# Designing a minibinder for ESAT-6

The target is the type VII secretion system (Wss) protein ESAT-6 from Actinokineospora.

Target sequence: MSIQDQAQQLAGLADRLPTGGIQQLNNELQQIGQQVSSLLGQTQSANAVHSILSQAQNVANDLGQLLEQARTEITNAAHHHLSAG

Starting binder: SSAEEAERLVKRMIREMRERMKSKDPDERVKLRLEVIQDILGILLKIFGGDEKVRKALLDIFETVEEIKELLEKMEEEEEEEEES

Every structure and binding effect described here is predicted by computation rather than measured.

## The helical faces

Problem: Binder Ile37 packs against target Leu63, Leu66 and Leu67, Leu44 against target Val59, and Ile61 against target Pro18, Gly21, Ile22 and Leu67. Glu79 hydrogen-bonds to target His81. Are Ile37 to Trp, Leu44 to Tyr, Ile61 to Phe and Glu79 to Tyr likely to hurt binding?

Solution: Yes, severely, the prediction says. No reliable complex emerges, perhaps because the rings crowd closely fitted surfaces.

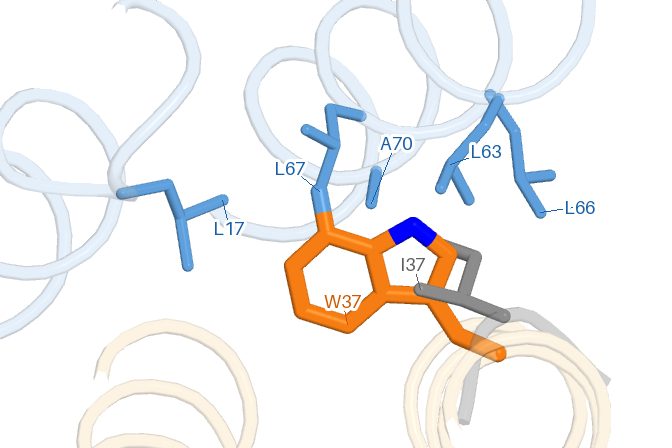
Ile37 to Trp near target Leu63, Leu66 and Leu67, with the old side chain gray, the new orange and target residues blue. Each close-up shows one of several predicted models, with close polar atoms joined by dashes; some don't hold up in repeat predictions, and the text doesn't count them.

Problem: Characterise the effect of Arg29 to His, where the binder grazes target Glu73, with Ile61 to Leu, beside target Pro18 and Ile22.

Solution: Unfavourable: predicted binding suffers, and the binder's placement is uncertain. Leucine's different branching may fit poorly, but either mutation could be responsible.

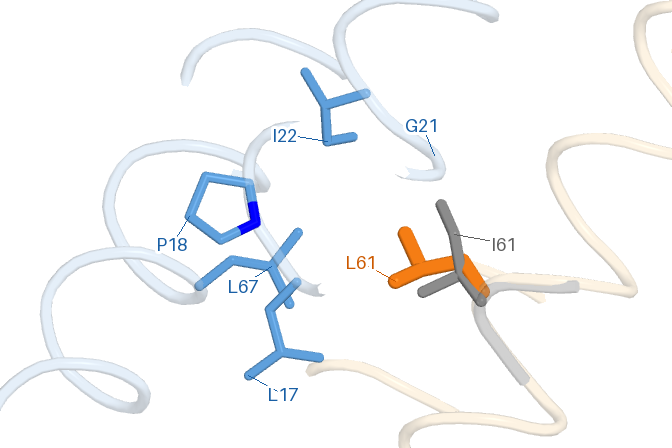
Ile61 to Leu near target Pro18, Ile22 and Leu67.

Problem: Binder Arg18 brushes target Gln69, and Leu34 brushes target Ala70 and Ile74. What's the verdict on Arg18 to Glu with Leu34 to Ile?

Solution: Indifferent: no real change is predicted, and the starting binder stays. Glu18 makes no lasting contact and Ile34 grazes target Ile74, suggesting both are peripheral.

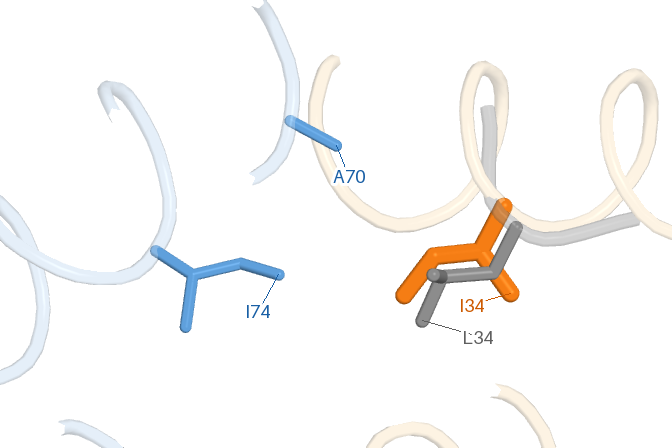
Leu34 to Ile near target Ala70 and Ile74.

Problem: Binder Val54 rests on target Leu25 and Glu28, while Glu79 bonds to target His81. Would Val54 to Ala with Glu79 to Ala hurt?

Solution: Yes, binding is expected to weaken, and no dependable pose appears. Alanine probably covers less of target Leu25, and it cannot keep the side-chain hydrogen bond.

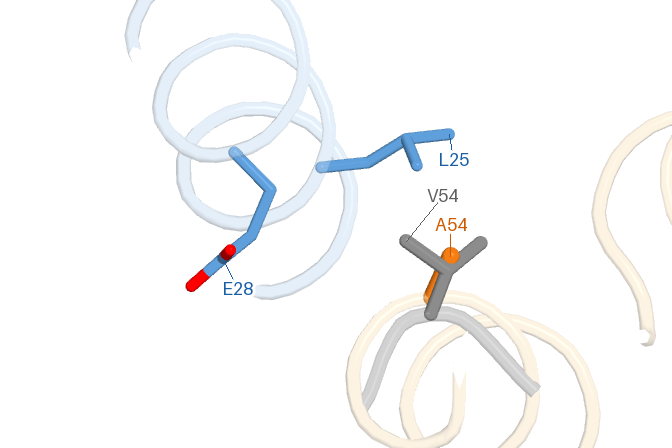
Val54 to Ala near target Leu25 and Glu28.

Problem: Characterise Ile14 to Leu, where the binder meets target Asp62 and Leu66, with Glu79 to Asp, opposite target His81.

Solution: Neutral: predicted binding is about the same, and neither is kept. Leu14 retains its partners, while Asp79 loses target His81. That bond seems dispensable, making Val54 the likelier cause of the previous loss.

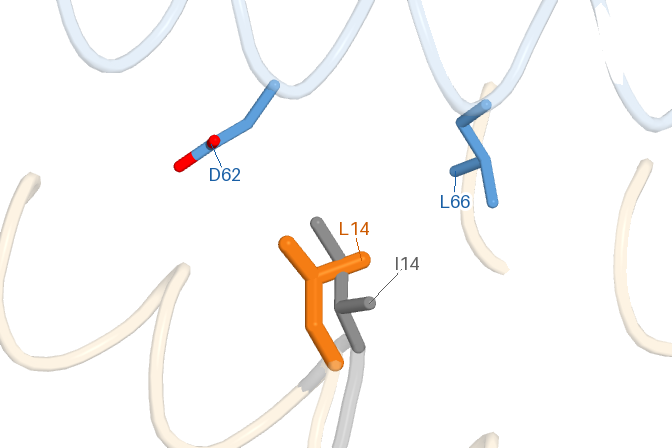
Ile14 to Leu near target Asp62 and Leu66.

Problem: Binder Arg33 hydrogen-bonds to target Gln69, packs on Ala70 and forms a salt bridge with Glu73. Binder Ala57 touches target Gly21 and Gln24. What's the verdict on Arg33 to Val with Ala57 to Phe?

Solution: Favourable: predicted binding is much stronger, and this mutant becomes the best design so far. Val33 keeps only target Ala70, while Phe57 spreads across target Pro18, Gly21, Ile22 and Leu25. Glycine's lack of a side chain plausibly leaves room for the ring. Binder Met21 also gains target Glu73, and Pro26 gains target Ala77 and His80.

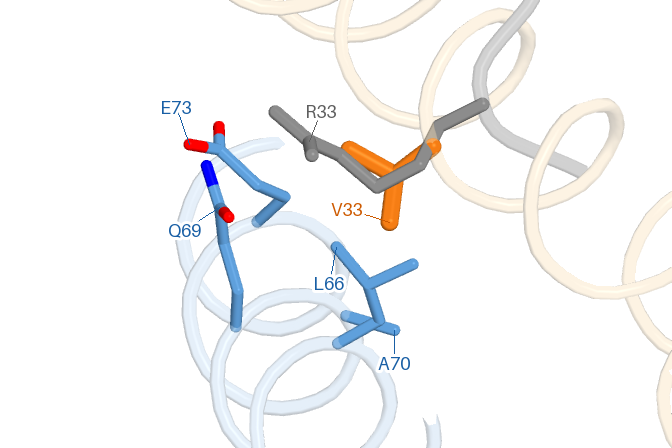
Arg33 to Val near target Gln69, Ala70 and Glu73.

Problem: Binder Leu41 grazes target Leu63, and Glu67 lies against target Leu13. Could Leu41 to Ile with Glu67 to Asp weaken the interaction?

Solution: No, it is predicted to stay much the same, so neither is adopted. Both keep their contacts, as might be expected from similar chemistry.

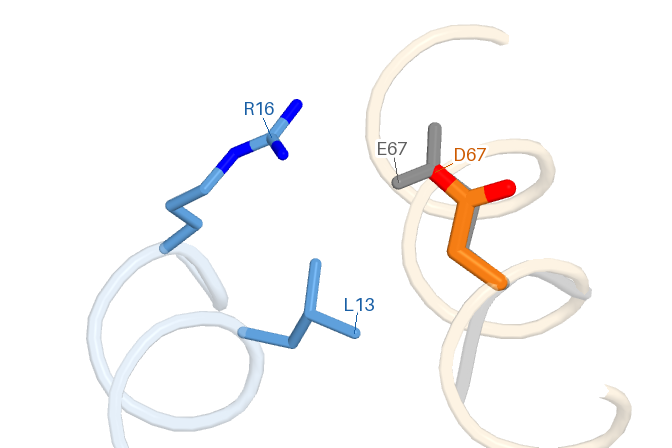
Glu67 to Asp near target Leu13 and Arg16.

## The edges of the interface

Problem: Binder Ala6 has no steady partner, while Glu7 touches target Gln55 and hydrogen-bonds to target Asn58. Characterise Ala6 to Met with Glu7 to Lys.

Solution: Favourable: predicted binding improves, and both carry forward. Met6 reaches target Gln55, Ala56 and Val59, while Lys7 keeps only Gln55. The added nonpolar packing may outweigh the lost hydrogen bond.

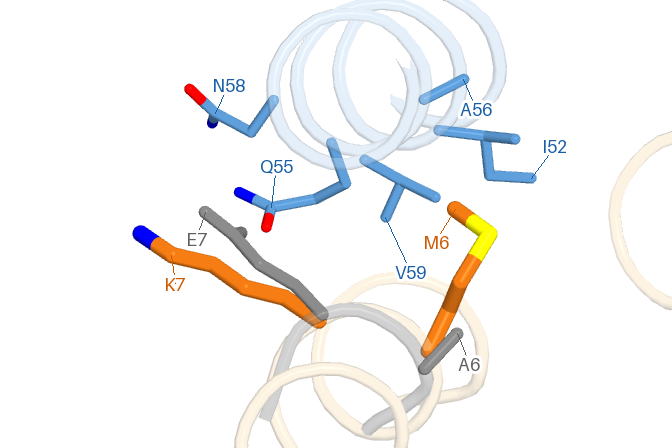
Ala6 to Met and Glu7 to Lys near target Gln55, Ala56, Asn58 and Val59.

Problem: Binder Pro26 contacts target Ala77 and His80, Asp27 bonds to target His81, Leu34 grazes target Ala70, and Asp51 touches target Ile32 near the like-charged Glu28. What's the verdict on Pro26 to Tyr, Asp27 to Ser, Leu34 to Ala and Asp51 to Glu?

Solution: Unfavourable: predicted binding is much weaker. Tyr26 and Glu51 preserve the packing, but Ser27 and Ala34 lose contact, and binder Lys53 loses a salt bridge to target Glu28. Any of these losses could contribute.

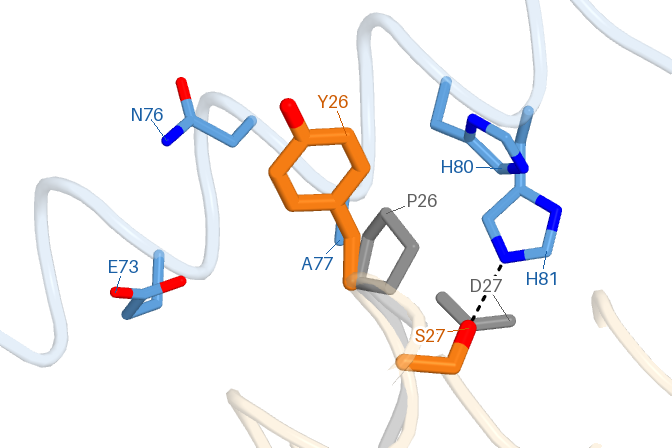
Pro26 to Tyr and Asp27 to Ser near target Ala77, His80 and His81.

Problem: Binder Val33 now packs against target Gln69 and Ala70, and Ile40 against target Leu63. Would Val33 to Thr with Ile40 to Ala do harm?

Solution: Yes, a large loss is predicted. Thr33 gains a hydrogen bond to target Glu73, but Ala40 only skims target Val59 and Leu63, and binder Met6 loses its contacts. A polar bond seems poor compensation for lost hydrophobic packing.

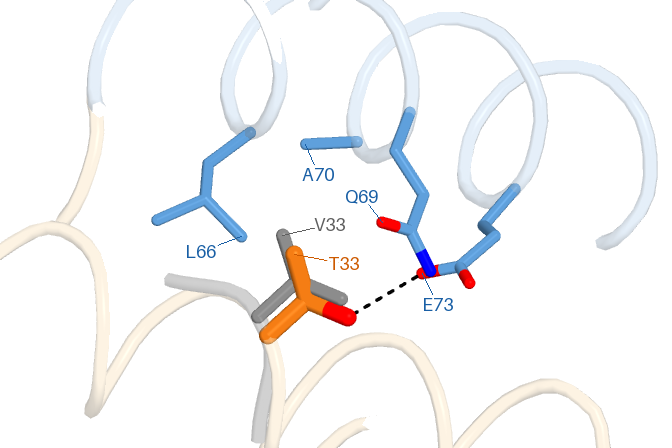
Val33 to Thr near target Gln69, Ala70 and Glu73.

## Along the binder's second and third helices

Problem: Binder Glu67 touches target Leu13 and pairs with target Arg16, while Leu72 touches target Leu10. Characterise Glu67 to Val with Leu72 to Ile.

Solution: Neutral: computed binding hardly moves, and neither is retained. The packing survives without the salt bridge, which therefore appears unnecessary.

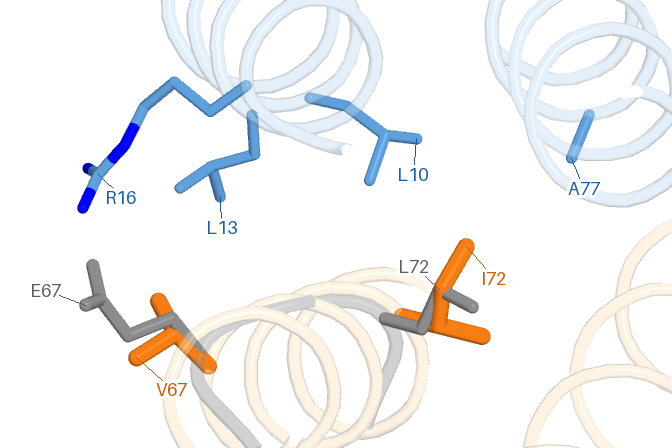
Glu67 to Val and Leu72 to Ile near target Leu10, Leu13 and Arg16.

Problem: Binder Leu41 touches target Leu63, and Phe57 covers target Pro18, Gly21, Ile22 and Leu25. What's the verdict on Leu41 to Phe with Phe57 to Trp?

Solution: Unfavourable: modelled binding falls sharply. Phe41 loses contact, and Trp57 trades target Leu25 for Leu63. Contacts around target Glu28 and Ile32 also disappear, so the extra bulk may displace the binder.

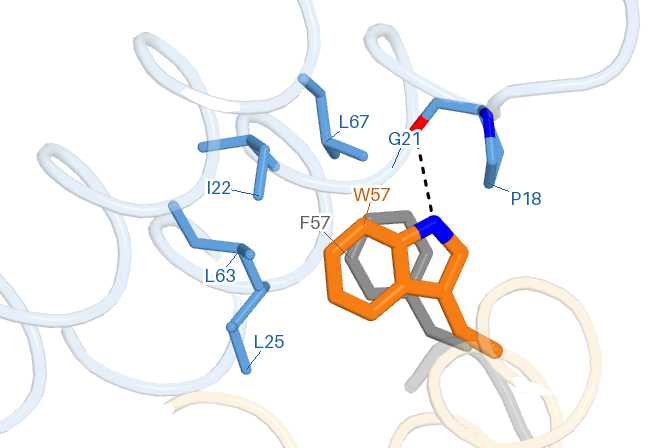
Phe57 to Trp near target Pro18, Gly21, Ile22, Leu25 and Leu63.

Problem: Binder Arg29 forms a salt bridge with target Glu73, Ile47 and Val65 graze target Ile52 and Leu17 respectively, and Glu78 bonds to target Gln6. Are Arg29 to Gln, Ile47 to Met, Val65 to His and Glu78 to Asn likely to hurt?

Solution: Yes, predicted binding drops steeply, with no trustworthy pose. Both mutants replacing Arg29 fare poorly, hinting that its charge matters, though neither isolates it.

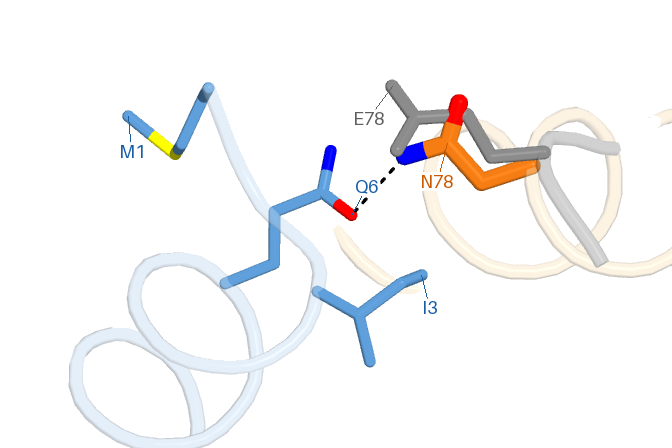
Glu78 to Asn near target Met1, Ile3 and Gln6.

Problem: Binder Ile14 contacts target Asp62 and Leu66, Met21 target Glu73, and Met75 target Gln6 and His81. Glu63 has no regular partner. Characterise Ile14 to Leu, Met21 to Ala, Glu63 to Asp and Met75 to Ile.

Solution: Unfavourable: predicted binding suffers greatly. Leu14, tolerated earlier, keeps its contacts, Asp63 makes none, and Ile75 retains only target Gln6. Ala21 loses target Glu73, and binder Pro26 and Lys11 lose interactions too. Shortening Met21 may loosen this end.

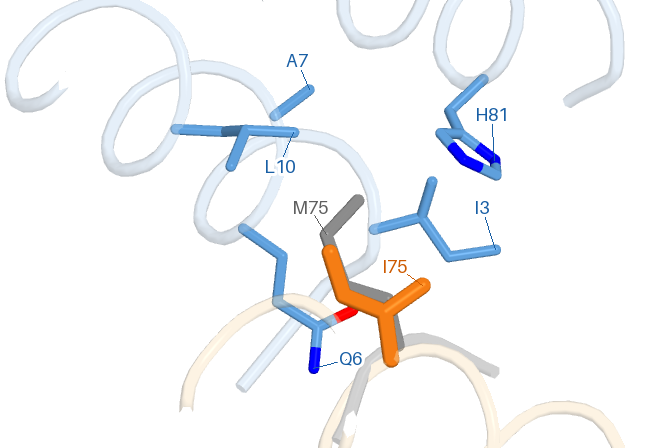
Met75 to Ile near target Gln6, Leu10 and His81.

Problem: Binder Thr64 touches target Leu17, and Ile68 touches target Leu13, Leu17 and Ile74. What's the verdict on Thr64 to Ile with Ile68 to Val?

Solution: Favourable: stronger binding is predicted, and this is now the best design so far. Ile64 spans target Leu13, Arg16 and Leu17, while Val68 keeps Leu13 and Ile74. Replacing a hydroxyl with hydrocarbon likely suits these leucines, and the smaller valine may make room.

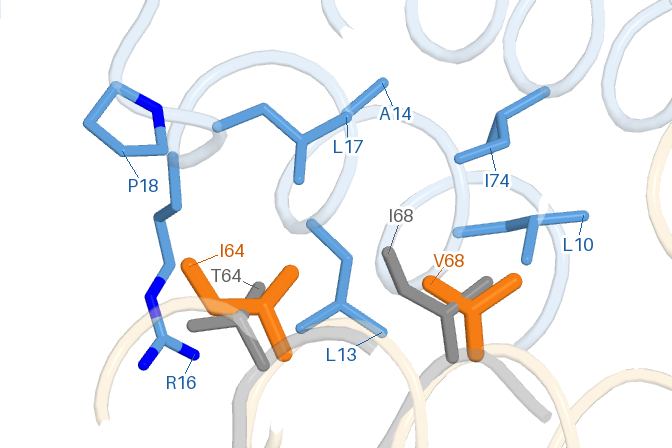
Thr64 to Ile and Ile68 to Val near target Leu13, Arg16, Leu17 and Ile74.

Problem: Binder Pro26 meets target Ala77 and His80, Asp51 target Glu28 and Ile32, Val54 target Leu25 and Glu28, and Met75 target Ile3, Gln6, Leu10 and His81. Would Pro26 to His, Asp51 to His, Val54 to Ile and Met75 to Ile hurt?

Solution: No, they are predicted to help, and all are kept. The first three retain their partners, while Ile75 keeps target Gln6 and His81. His51 removes a negative charge beside target Glu28, whose salt bridge with binder Lys53 returns. That relief and the larger Ile54 may explain the gain. Ile75 alone probably did not cause its earlier mutant's decline.

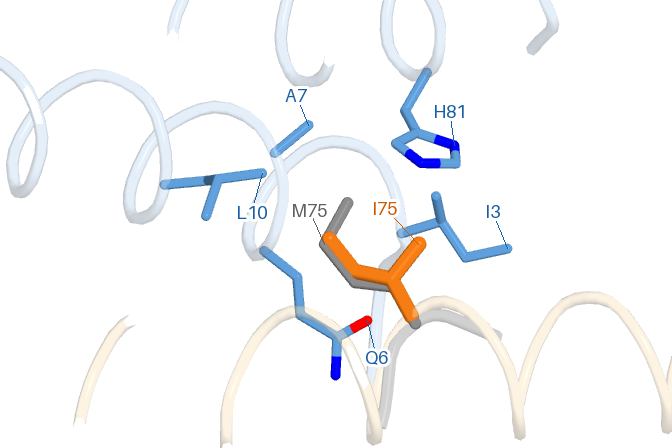
Met75 to Ile near target Ile3, Gln6, Leu10 and His81.

## The whole interface

This last mutant is the best overall, with a confidently modelled interface and much stronger predicted binding than the start.

Final binder: SSAEEMKRLVKRMIREMRERMKSKDHDERVKLVLEVIQDILGILLKIFGGHEKIRKFLLDIFEIVEEVKELLEKIEEEEEEEEES

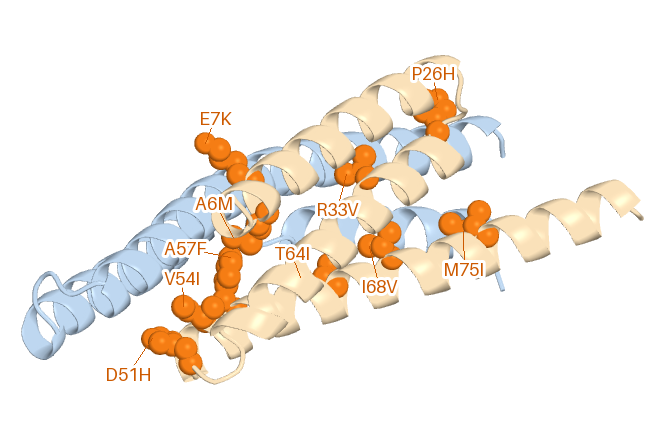
The final complex, with the target pale blue, the binder pale orange and side chains differing from the start as orange spheres.

The predictions favour a closely fitted hydrophobic face, although grouped mutations leave individual credit uncertain. Binder Ile37, Ile40 and Leu44 supply aliphatic packing along target Val59, Leu63, Leu66 and Leu67. Phe57 lies over target Gly21, flanked by Ile54 and Ile61. Ile64 and Val68 cover the target's Leu10, Leu13 and Leu17, Val33 meets target Ala70, and the long Met6 and Met21 extend the edges.

Among charges, the predictions favour keeping binder Arg29 opposite target Glu73 and Asp27 near target His81, with no acid at position 51 beside target Glu28. The polar bonds of binder Glu67 and Glu79 appear optional. They argue against crowding positions 37, 41, 44 and 61 with rings, enlarging Phe57 to Trp, or trimming positions 21, 40 and 54 to alanine.